User: The target is the DUF2794 domain-containing protein from Alphaproteobacteria, and the binder is a nanobody. Residues are numbered straight along each chain.
Target sequence: MSVKLKSEFSSFQRLELHMIQSVYGRGVAAGIWKDYAIDIGQAVAVFSIYRNASEVPVYQVIKDPKLRNKQGQYRVVTQTGQILKRGDDLKQVLKSLDKFQTHLSVV
Starting binder: QVQLVESGGGLVQAGGSLRLSCAASGFTFSANAVAWYRQAPGKEREWVAAIMLVGNAAKYADSVKGRFTISRDNAKNTVYLQMNSLKPEDTAVYYCYVDYDGEYWGQGTQVTVSA

Structure prediction before any mutation:
């Protein structure tokens, strides 16, 4: 029997996914990465970002609802397992990925 | 309670092998990346290897590529570090690391590689 005790989702909401895909799409346009995958797990949802030639994700955006109002339900993880940014504000967390656009900008 | 317990360290001659284990409890092991760090006397702790939470993809520091292999057994909640072709430079305390609802470190296991 499924109970309401989860109160959190292990999947990305539509608005969350839109924000992640917008950042992802800018990186594709800038030639920084090429592919993505979304995994819906028992405890977390993961958006994995892949460089063109690599099988190892260069970044993972993780939603863990259990950490909401604690250390933060969103985080960006690197290939070393380190967290670039975490928090409850997805837009702020995703800024850690946006800094790649500046070195490819002609402006 | 999140707990990480390393084991498998010891004394080994250069060229030898050791396998380290990190037994994990108190969190959803399969949903978290796990890393190994090491700290030699008088040096800063340095990253060695990590295994991602999806696809079991692994990444290594340049100094250990081709010699060390990280793996995980989700059924046993355990991460392994197979260390081959050991060098005296690999002498250090090896730590297991996870960031789940905070950063967690194991107690460390000593690896000593004699010339």
């Amino acid at each position: 029997m499924s109970v309401k005790l989860k109160s959190e989702f292990s999947s990305f909401q539509r608005l969350e996914l839109h924000m992640i895909q917008s950042v992802y799409g800018r990186g594709v346009a800038a030639g920084i990465w090429k592919d993505y995958a979304i995994d819906i797990g028992q405890a977390v949802a993961v958006f994995s970002i892949y460089r063109n030639a690599s099988e190892v994700p260069v970044y993972q955006v993780i939603k863990d609802p259990k950490l909401r109002n604690k250390q933060g339900q969103y985080r960006v993880v690197t290939q070393t397992g380190q967290i670039l940014k975490r928090g409850d504000d997805l837009k702020q967390v995703l800024k850690s990925l946006d800094k790649f656009q500046t070195h490819l900008s002609v402006v | 309670q999140v707990q990480l317990v390393e084991s498998g360290g010891g004394l080994v001659q250069a060229g030898g092998s050791l396998r380290l284990s990190c037994a994990a409890s108190g969190f959803t092991f399969s949903a978290n990346a796990v890393a190994w760090y090491r700290q030699a006397p008088g040096k800063e702790r340095e990253w060695v290897a990590a295994i991602m939470l999806v696809g079991n993809a692994a990444k290594y520091a340049d100094s250990v590529k081709g010699r060390f292999t990280i793996s995980r057994d989700n059924a046993k909640n355990t991460v392994y570090l197979q260390m081959n072709s050991l060098k005296p430079e690999d002498t250090a305390v090896y730590y297991c690391y996870v960031d789940y609802d905070g950063e967690y470190w194991g107690q460390g296991t000593q690896v000593t590689v004699s010339a």
Every structure and every effect on binding discussed here comes from a structure prediction model's scoring of the interface, not from an experiment. The first trial joins four swaps on the binder: Ala31Gly in CDR1 with Met52Phe, Val54Gly and Gly55Asn in CDR2. How does it fare?

Expert: It ranks worse than the starting design, which remains the running best. Before the swaps, the binder's Ala31 sits against the target's Val44, Met52 lies on Gln60 and Gln79, and Val54 touches Asp39 and Val46. Gly55 has no steady contact. The variant's own pose is too uncertain to read. Val54Gly removes a nonpolar side chain that met Val46, which may contribute, but four swaps together can't be told apart.

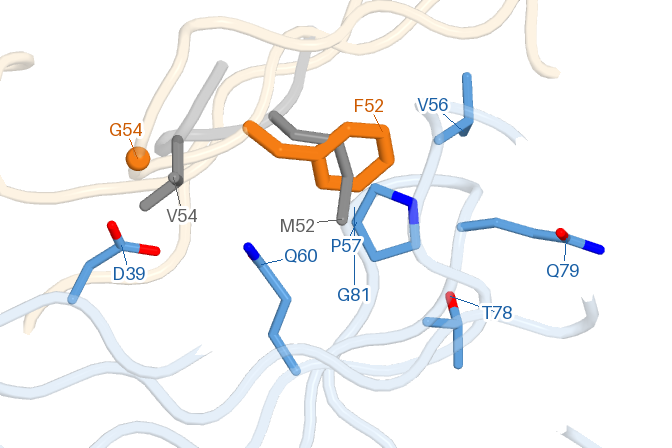
Close-up of Met52Phe and Val54Gly, with the old side chains gray, the new ones orange and the target's Asp39, Val56, Pro57, Gln60, Thr78, Gln79 and Gly81 blue. Only one of the repeated predictions is pictured each time, with dashes for its possible hydrogen bonds; some don't hold up in repeat predictions, and the text doesn't count them.

User: Next is a single swap on the starting design, Gly55Thr, in CDR2. What does a side chain do there?

Expert: It is predicted to be damaging, so the running best is unchanged. Gly55 makes no steady contact with the target, so no lost contact accounts for this. Glycine is the smallest and most flexible residue, and the loop may depend on that here. The model's pose for Thr55 isn't firm enough to test the idea.

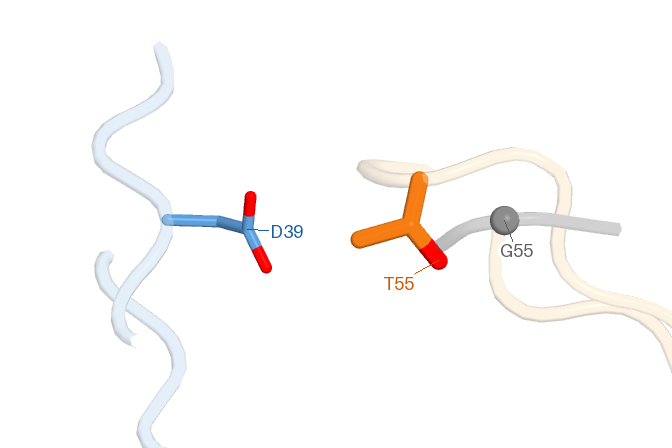
Close-up of Gly55Thr beside the target's Asp39.

User: Ser30Ile comes next, alone, in CDR1. It trades a small polar side chain for a larger greasy one. Does the ranking move?

Expert: Hardly: the swap is tolerated, ranking about level with the running best, which stays as it was. Ser30 has no steady contact to lose, and the predicted placement of Ile30 is too unsure to show whether it finds one.

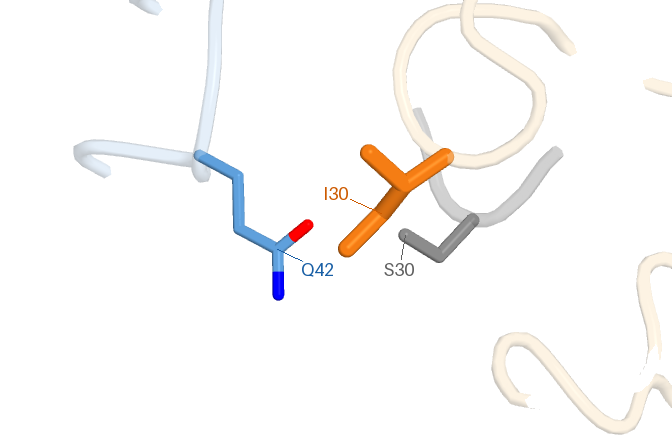
Close-up of Ser30Ile near the target's Gln42.

User: Another trial of four: Ala58Trp and Lys59Thr in CDR2, with Asp99Tyr and Asp101Ser in CDR3. What becomes of the two acidic residues' contacts?

Expert: The set is disfavored by the calculation and isn't carried forward. In the running best, Asp99 touches the target's Ile83 and forms a salt bridge with Arg86, while Asp101 uses its backbone to hydrogen-bond Gln71. Lys59 lies along Gln79, and Ala58 only grazes Val56. Tyr99 cannot keep the salt bridge, as it lacks the negative charge, and that may be part of the loss. The new contacts are not resolved, and the four effects remain tangled.

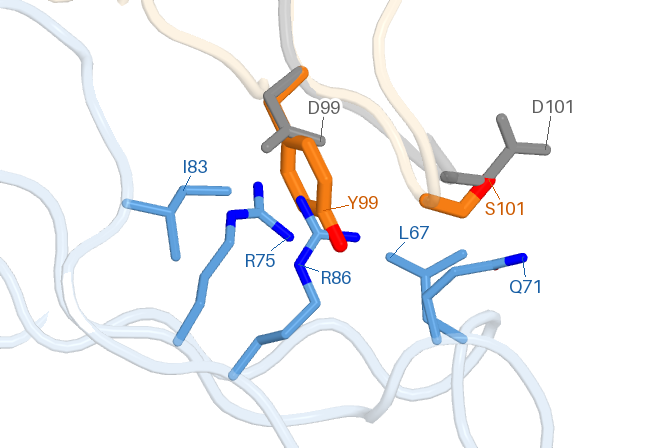
Close-up of Asp99Tyr and Asp101Ser, laid onto the earlier design's pose, with the target's Leu67, Gln71, Arg75, Ile83 and Arg86.

User: Now Val54Ala, Ala57Gly and Ala58Gly in CDR2, together with Asp99Gln in CDR3, again on the starting design. Three side chains shrink and one loses its charge. What is the verdict?

Expert: A predicted gain, and all four swaps are carried forward in a new running best. Gln99 gives up the salt bridge with the target's Arg86, but its side chain hydrogen-bonds the backbone of Ile83 and still rests on that residue. Ala54 has only light contacts, including Asp39 and Gln60, and Gly57 and Gly58 merely brush Val56. Elsewhere, the binder's Ala33 now meets Gly81, and Met52 reaches Tyr59 and Val77. The smaller CDR2 side chains may allow a closer fit, though no single swap can be credited.

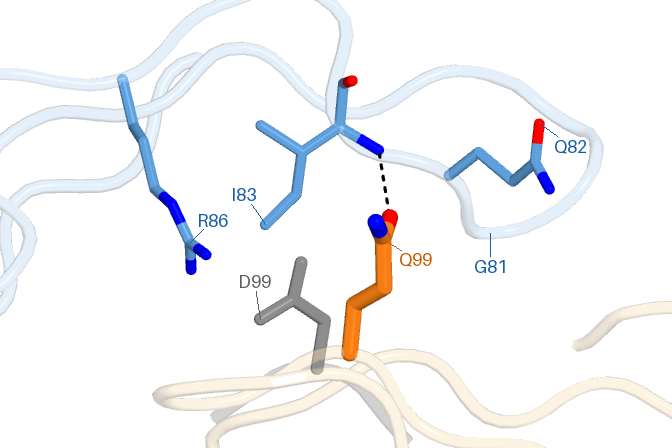
Close-up of Asp99Gln with the target's Gly81, Gln82, Ile83 and Arg86.

User: On that new running best, the next trial adds bulk: Asn32Trp in CDR1, Gly55Asn and Gly58Leu in CDR2, and Gly102Phe in CDR3. Is there room?

Expert: Apparently not, since the variant ranks far worse and the running best stands. All four original residues make only slight contact: Asn32 with the target's Arg75, Gly55 with Tyr50, Gly58 with Val56 and Gly102 with Arg86. Four larger side chains at such close quarters could well clash, but the variant's pose is unclear and the swaps can't be separated.

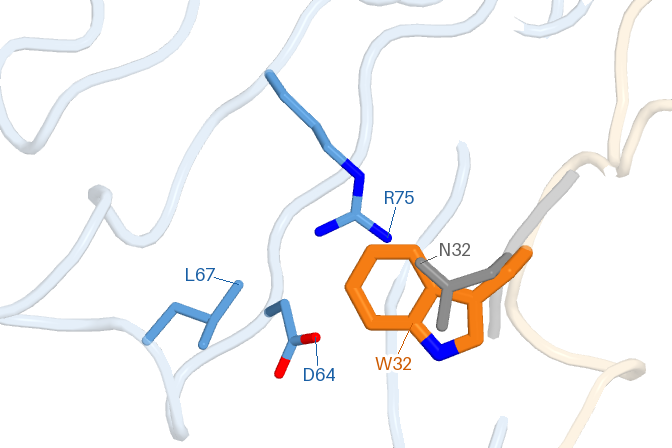
Close-up of Asn32Trp, laid onto the earlier design's pose, with the target's Asp64, Leu67 and Arg75.

User: Then Ala50Pro, Leu53Tyr and Gly55Ile in CDR2 with Asp101Glu in CDR3. What do these residues do beforehand?

Expert: They matter, it seems: the combination is predicted to be severely damaging, and none of it is kept. Ala50 sits on the target's Thr80. Leu53 covers Ile62 and hydrogen-bonds Gln60 through its backbone, and Asp101 meets Gln71 in both ways too. Gly55 only skims Tyr50. Proline restricts the backbone, which may disturb CDR2, but the variant's contacts are unreadable and the blame can't be divided.

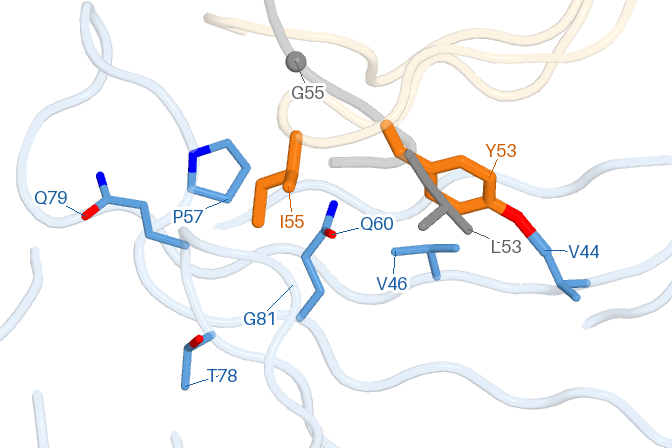
Close-up of Leu53Tyr and Gly55Ile with the target's Val44, Val46, Pro57, Gln60, Thr78, Gln79 and Gly81.

User: Ser30Ile returns, alone, this time on the newer running best. Does the changed background matter?

Expert: It does, because the swap now ranks better and is carried forward. Ser30 still has no steady contact of its own, whereas Ile30 comes lightly against the target's Gln42, Ala43 and Val44. Its nonpolar side chain plausibly suits Ala43 and Val44. In the same model, the binder's Ala54 settles on Asp39 and Tyr100 hydrogen-bonds Asp64.

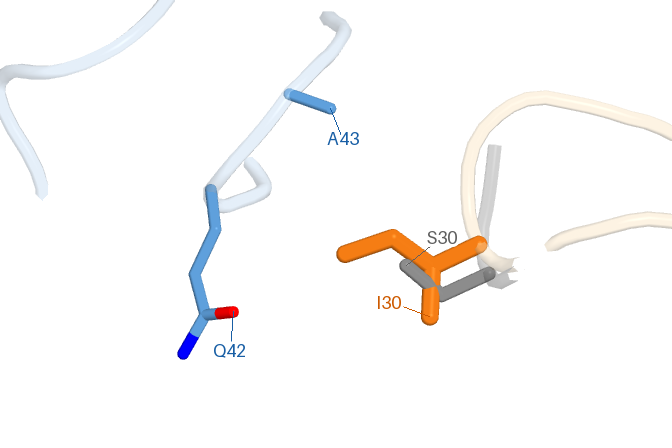
Close-up of Ser30Ile with the target's Gln42 and Ala43.

User: Ala33Ser, in CDR1, adds a single hydroxyl group. How much can that change?

Expert: A great deal, by this calculation: it ranks far worse, and Ala33 stays. That alanine rests against the target's Gly81. Serine is slightly larger and polar, so a tight, nonpolar spot might reject it, but the model offers no dependable pose to confirm this.

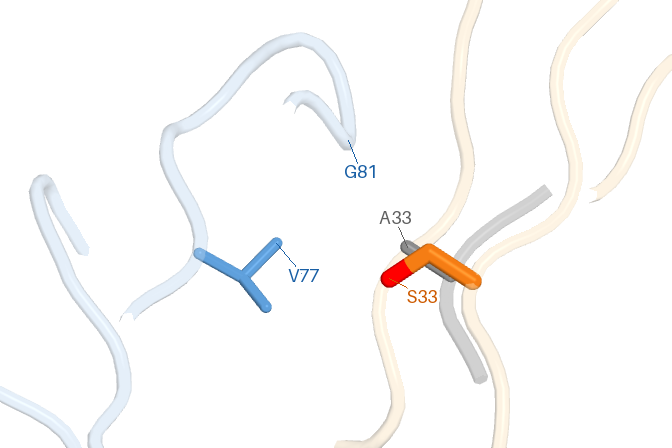
Close-up of Ala33Ser with the target's Val77 and Gly81.

User: Next door, Asn32Ala cuts a polar side chain back to a methyl group. Asn32 hydrogen-bonds the target's Arg75 in the running best. What follows?

Expert: A large predicted gain, and Ala32 joins the running best. The hydrogen bond to Arg75 disappears and Ala32 gains no steady contact in return, so the contacts at this position don't explain the result. One possibility is that burying the polar asparagine costs more than its bond repays.

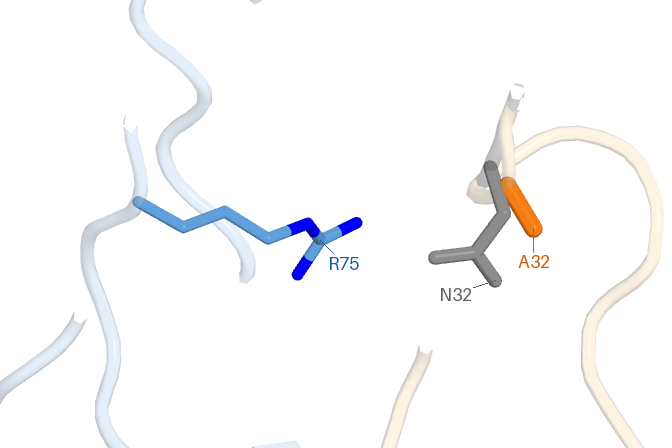
Close-up of Asn32Ala with the target's Arg75.

User: Four charge and polarity changes come next: Ala33Arg in CDR1, Lys59Ile in CDR2, and Tyr100Glu with Asp101Glu in CDR3. How do they rank?

Expert: Far worse as a group, leaving the running best unchanged. Tyr100 is well connected, hydrogen-bonding the target's Asp64, touching Leu67 and Arg75, and reaching Arg86 through its backbone. Glu100 would put a negative charge near the negative Asp64, a likely handicap. Ala33 on Gly81, Lys59 on Gln79 and Asp101 on Gln71 are altered as well, so the damage can't be assigned, and the new arrangement is not settled.

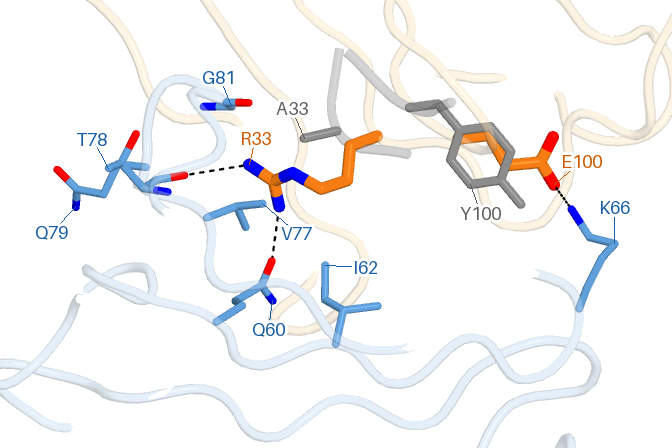
Close-up of Tyr100Glu and Ala33Arg with the target's Gln60, Ile62, Lys66, Val77, Thr78, Gln79 and Gly81.

User: Ala35Ser, alone, sits at the end of CDR1. Does a hydroxyl group help here?

Expert: It makes little difference; the swap is tolerated, about level with the running best, and isn't adopted. Ala35 has only a slight contact with the target's Thr80, while the side chain of Ser35 hydrogen-bonds that residue's backbone. The extra bond brings no predicted gain, perhaps because a polar group pays a price for leaving water.

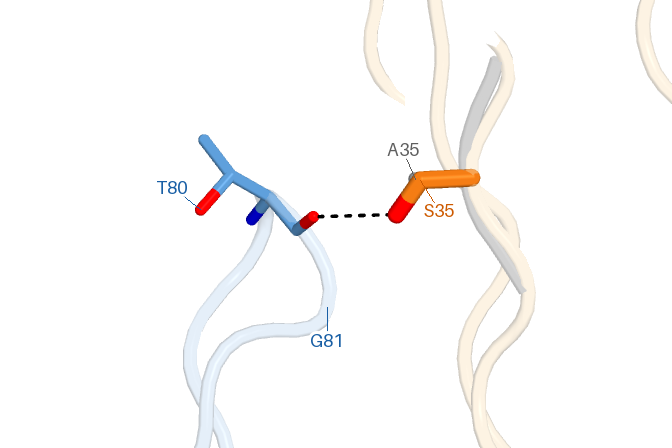
Close-up of Ala35Ser with the target's Thr80 and Gly81.

User: What about Gln99Phe, alone in CDR3, which replaces a polar side chain with an aromatic one?

Expert: It is strongly disfavored, and Gln99 remains. Gln99 both touches the target's Ile83 and hydrogen-bonds its backbone. Phenylalanine could offer greasy contact but has no side-chain group for that hydrogen bond, which may be the cost. Its actual contacts can't be read with confidence.

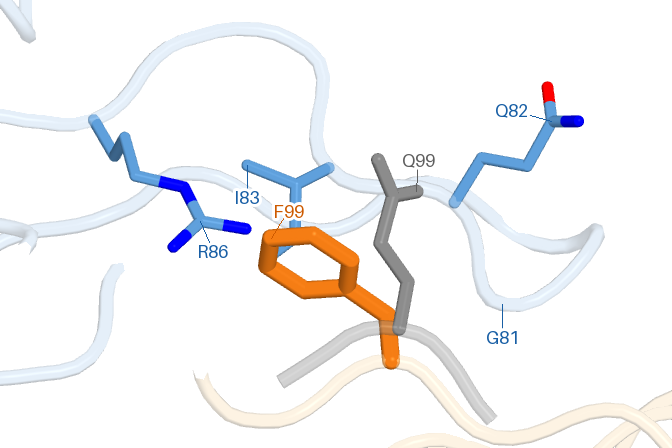
Close-up of Gln99Phe, laid onto the earlier design's pose, with the target's Gly81, Gln82, Ile83 and Arg86.

User: Now Thr28Pro, Ile30Thr and Ala31Pro in CDR1, plus Asp101Gly in CDR3. What is at stake?

Expert: Several contacts, and the set ranks far worse, so the running best holds. Thr28 hydrogen-bonds the target's Lys66, Ile30 lies on Ala43, and Ala31 covers Val44 while its backbone hydrogen-bonds Arg75. Asp101 touches Gln71. Proline has no backbone N-H and bends less freely, so two of them may disrupt this loop. The variant's pose is uncertain, and no swap is isolated.

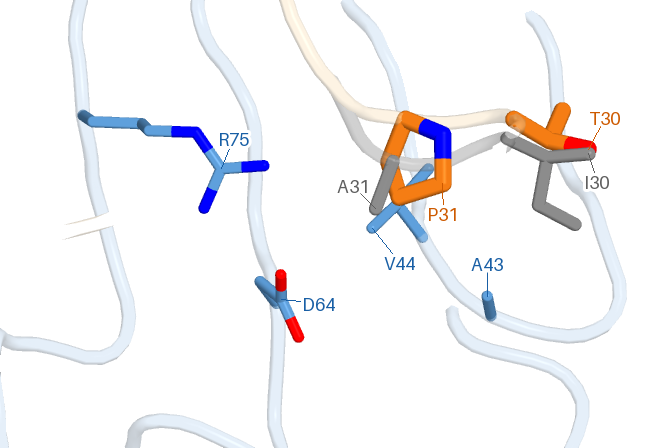
Close-up of Ala31Pro and Ile30Thr, laid onto the earlier design's pose, with the target's Ala43, Val44, Asp64 and Arg75.

User: The next four all bring in more polar side chains: Ala31Glu in CDR1, with Met52Gln, Leu53Thr and Ala54Ser in CDR2. Does the surface accept them?

Expert: Not according to the model, which ranks them far worse together; all four are dropped. Met52 spans the target's Pro57, Tyr59, Gln60, Val77, Thr78 and Gln79. Leu53 covers Val46 and Ile62, Ala31 meets Val44, and Ala54 lies on Asp39. Polar groups are a poor match for the nonpolar part of this surface, a reasonable inference for the set though not for any one member.

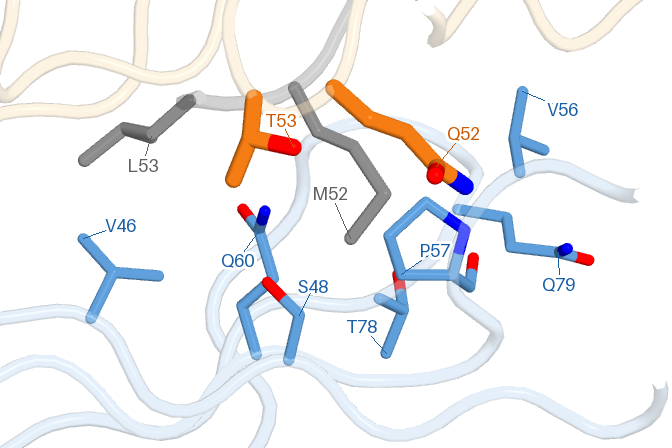
Close-up of Met52Gln and Leu53Thr, laid onto the earlier design's pose, with the target's Val46, Ser48, Val56, Pro57, Gln60, Thr78 and Gln79.

User: Ala35Thr in CDR1, Asn56Gln in CDR2, and Gln99Ser with Tyr100Trp in CDR3 form the following trial. Are these gentler?

Expert: They still bring a large predicted loss, and the running best is kept. Ser99 is shorter than Gln99 and may not reach the target's Ile83 as well, while Trp100 replaces the tyrosine that bonds Asp64. Ala35 and Asn56 make only faint contacts, with Thr80 and Val56. No trustworthy pose shows what replaces them, and the shares of blame stay unknown.

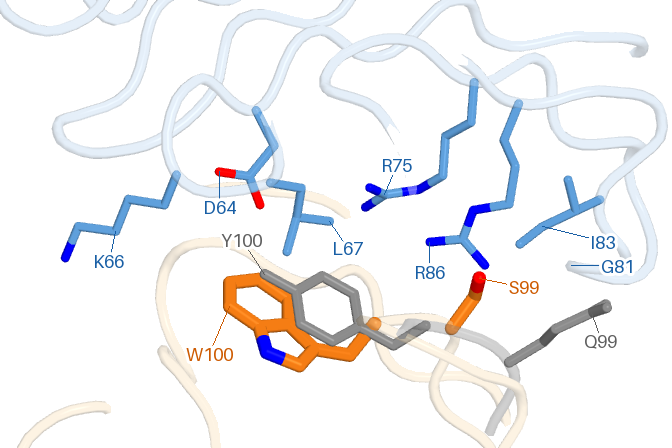
Close-up of Tyr100Trp and Gln99Ser with the target's Asp64, Lys66, Leu67, Arg75, Gly81, Ile83 and Arg86.

User: Met52Tyr, alone, tests the centre of CDR2. Can an aromatic ring take over from methionine?

Expert: The calculation says no: it ranks far worse, and Met52 stays. Yet Tyr52 is modelled with plenty of contacts. It touches the target's Pro57, Gln60, Val77, Thr78 and Gln79, and its side chain hydrogen-bonds the backbone of Pro57, Thr78 and Gln79. Only the contact with Tyr59 is missing, which hardly explains so large a loss. The bulkier, stiffer ring may fit at a cost that a contact list doesn't show.

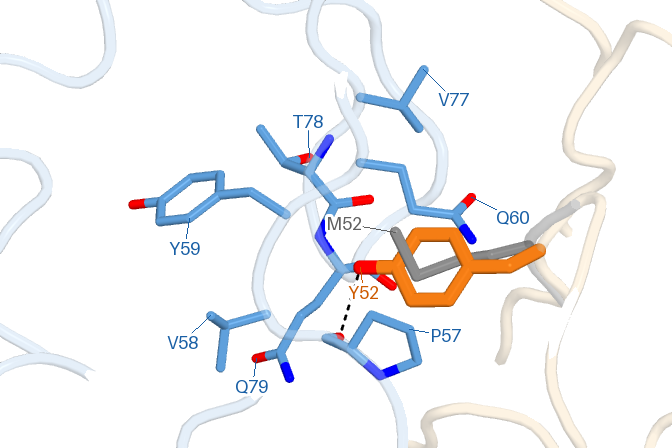
Close-up of Met52Tyr with the target's Pro57, Val58, Tyr59, Gln60, Val77, Thr78 and Gln79.

User: Last, Ala54Val restores the starting design's residue in the present background. Does it matter?

Expert: Barely; it ranks about the same, so Ala54 is retained. Ala54 lies on the target's Asp39. Val54 does too, adding contact with Val46 and a backbone hydrogen bond to Gln60, yet these bring no clear predicted advantage. Both are small and nonpolar, which may be what counts.

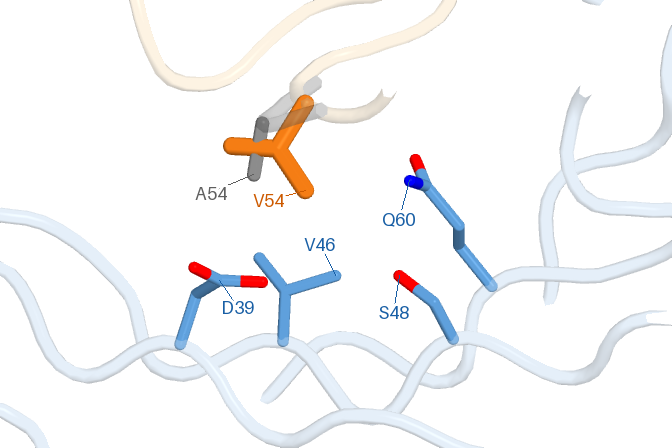
Close-up of Ala54Val with the target's Asp39, Val46, Ser48 and Gln60.

User: Which design is the overall best, then?

Expert: It is the one from the Asn32Ala trial, predicted to be far better than the start. It carries Ser30Ile, Asn32Ala, Val54Ala, Ala57Gly, Ala58Gly and Asp99Gln.
Final binder: QVQLVESGGGLVQAGGSLRLSCAASGFTFIAAAVAWYRQAPGKEREWVAAIMLAGNGGKYADSVKGRFTISRDNAKNTVYLQMNSLKPEDTAVYYCYVQYDGEYWGQGTQVTVSA

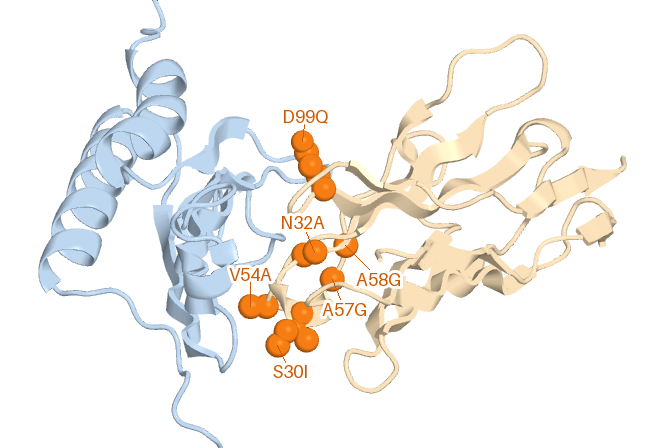
The whole final complex, with the target pale blue, the binder pale orange and the side chains that differ from the start shown as orange spheres.

User: What does this target want from a binder?

Expert: The predictions favor a snug, largely nonpolar CDR1 and CDR2 with a more polar CDR3. At position 52, keep methionine, which spans the target's Pro57 to Gln60 and Val77 to Gln79; tyrosine alone is heavily disfavored, and phenylalanine and glutamine fail in company. Leucine at 53 suits Val46 and Ile62, though its replacements were only tried in groups. Position 54 accepts alanine or valine.

In CDR1, position 33 calls for alanine against Gly81, since even serine is costly. Alanine is strongly preferred to asparagine at 32, and isoleucine at 30 helps only in the later background. Position 35 tolerates serine. Glycine at 55 is best left alone: threonine is damaging by itself, and larger residues appear only in losing groups.

In CDR3, position 99 needs a side chain that can hydrogen-bond the backbone of Ile83, as glutamine does; phenylalanine is strongly disfavored. Tyrosine at 100, which bonds Asp64, and aspartate at 101, beside Gln71, look worth keeping, but their replacements were never tested alone. Above all, avoid adding bulk where the fit is close, and don't count contacts as proof: Asn32 loses a hydrogen bond and the ranking improves, while Tyr52 makes several and it falls.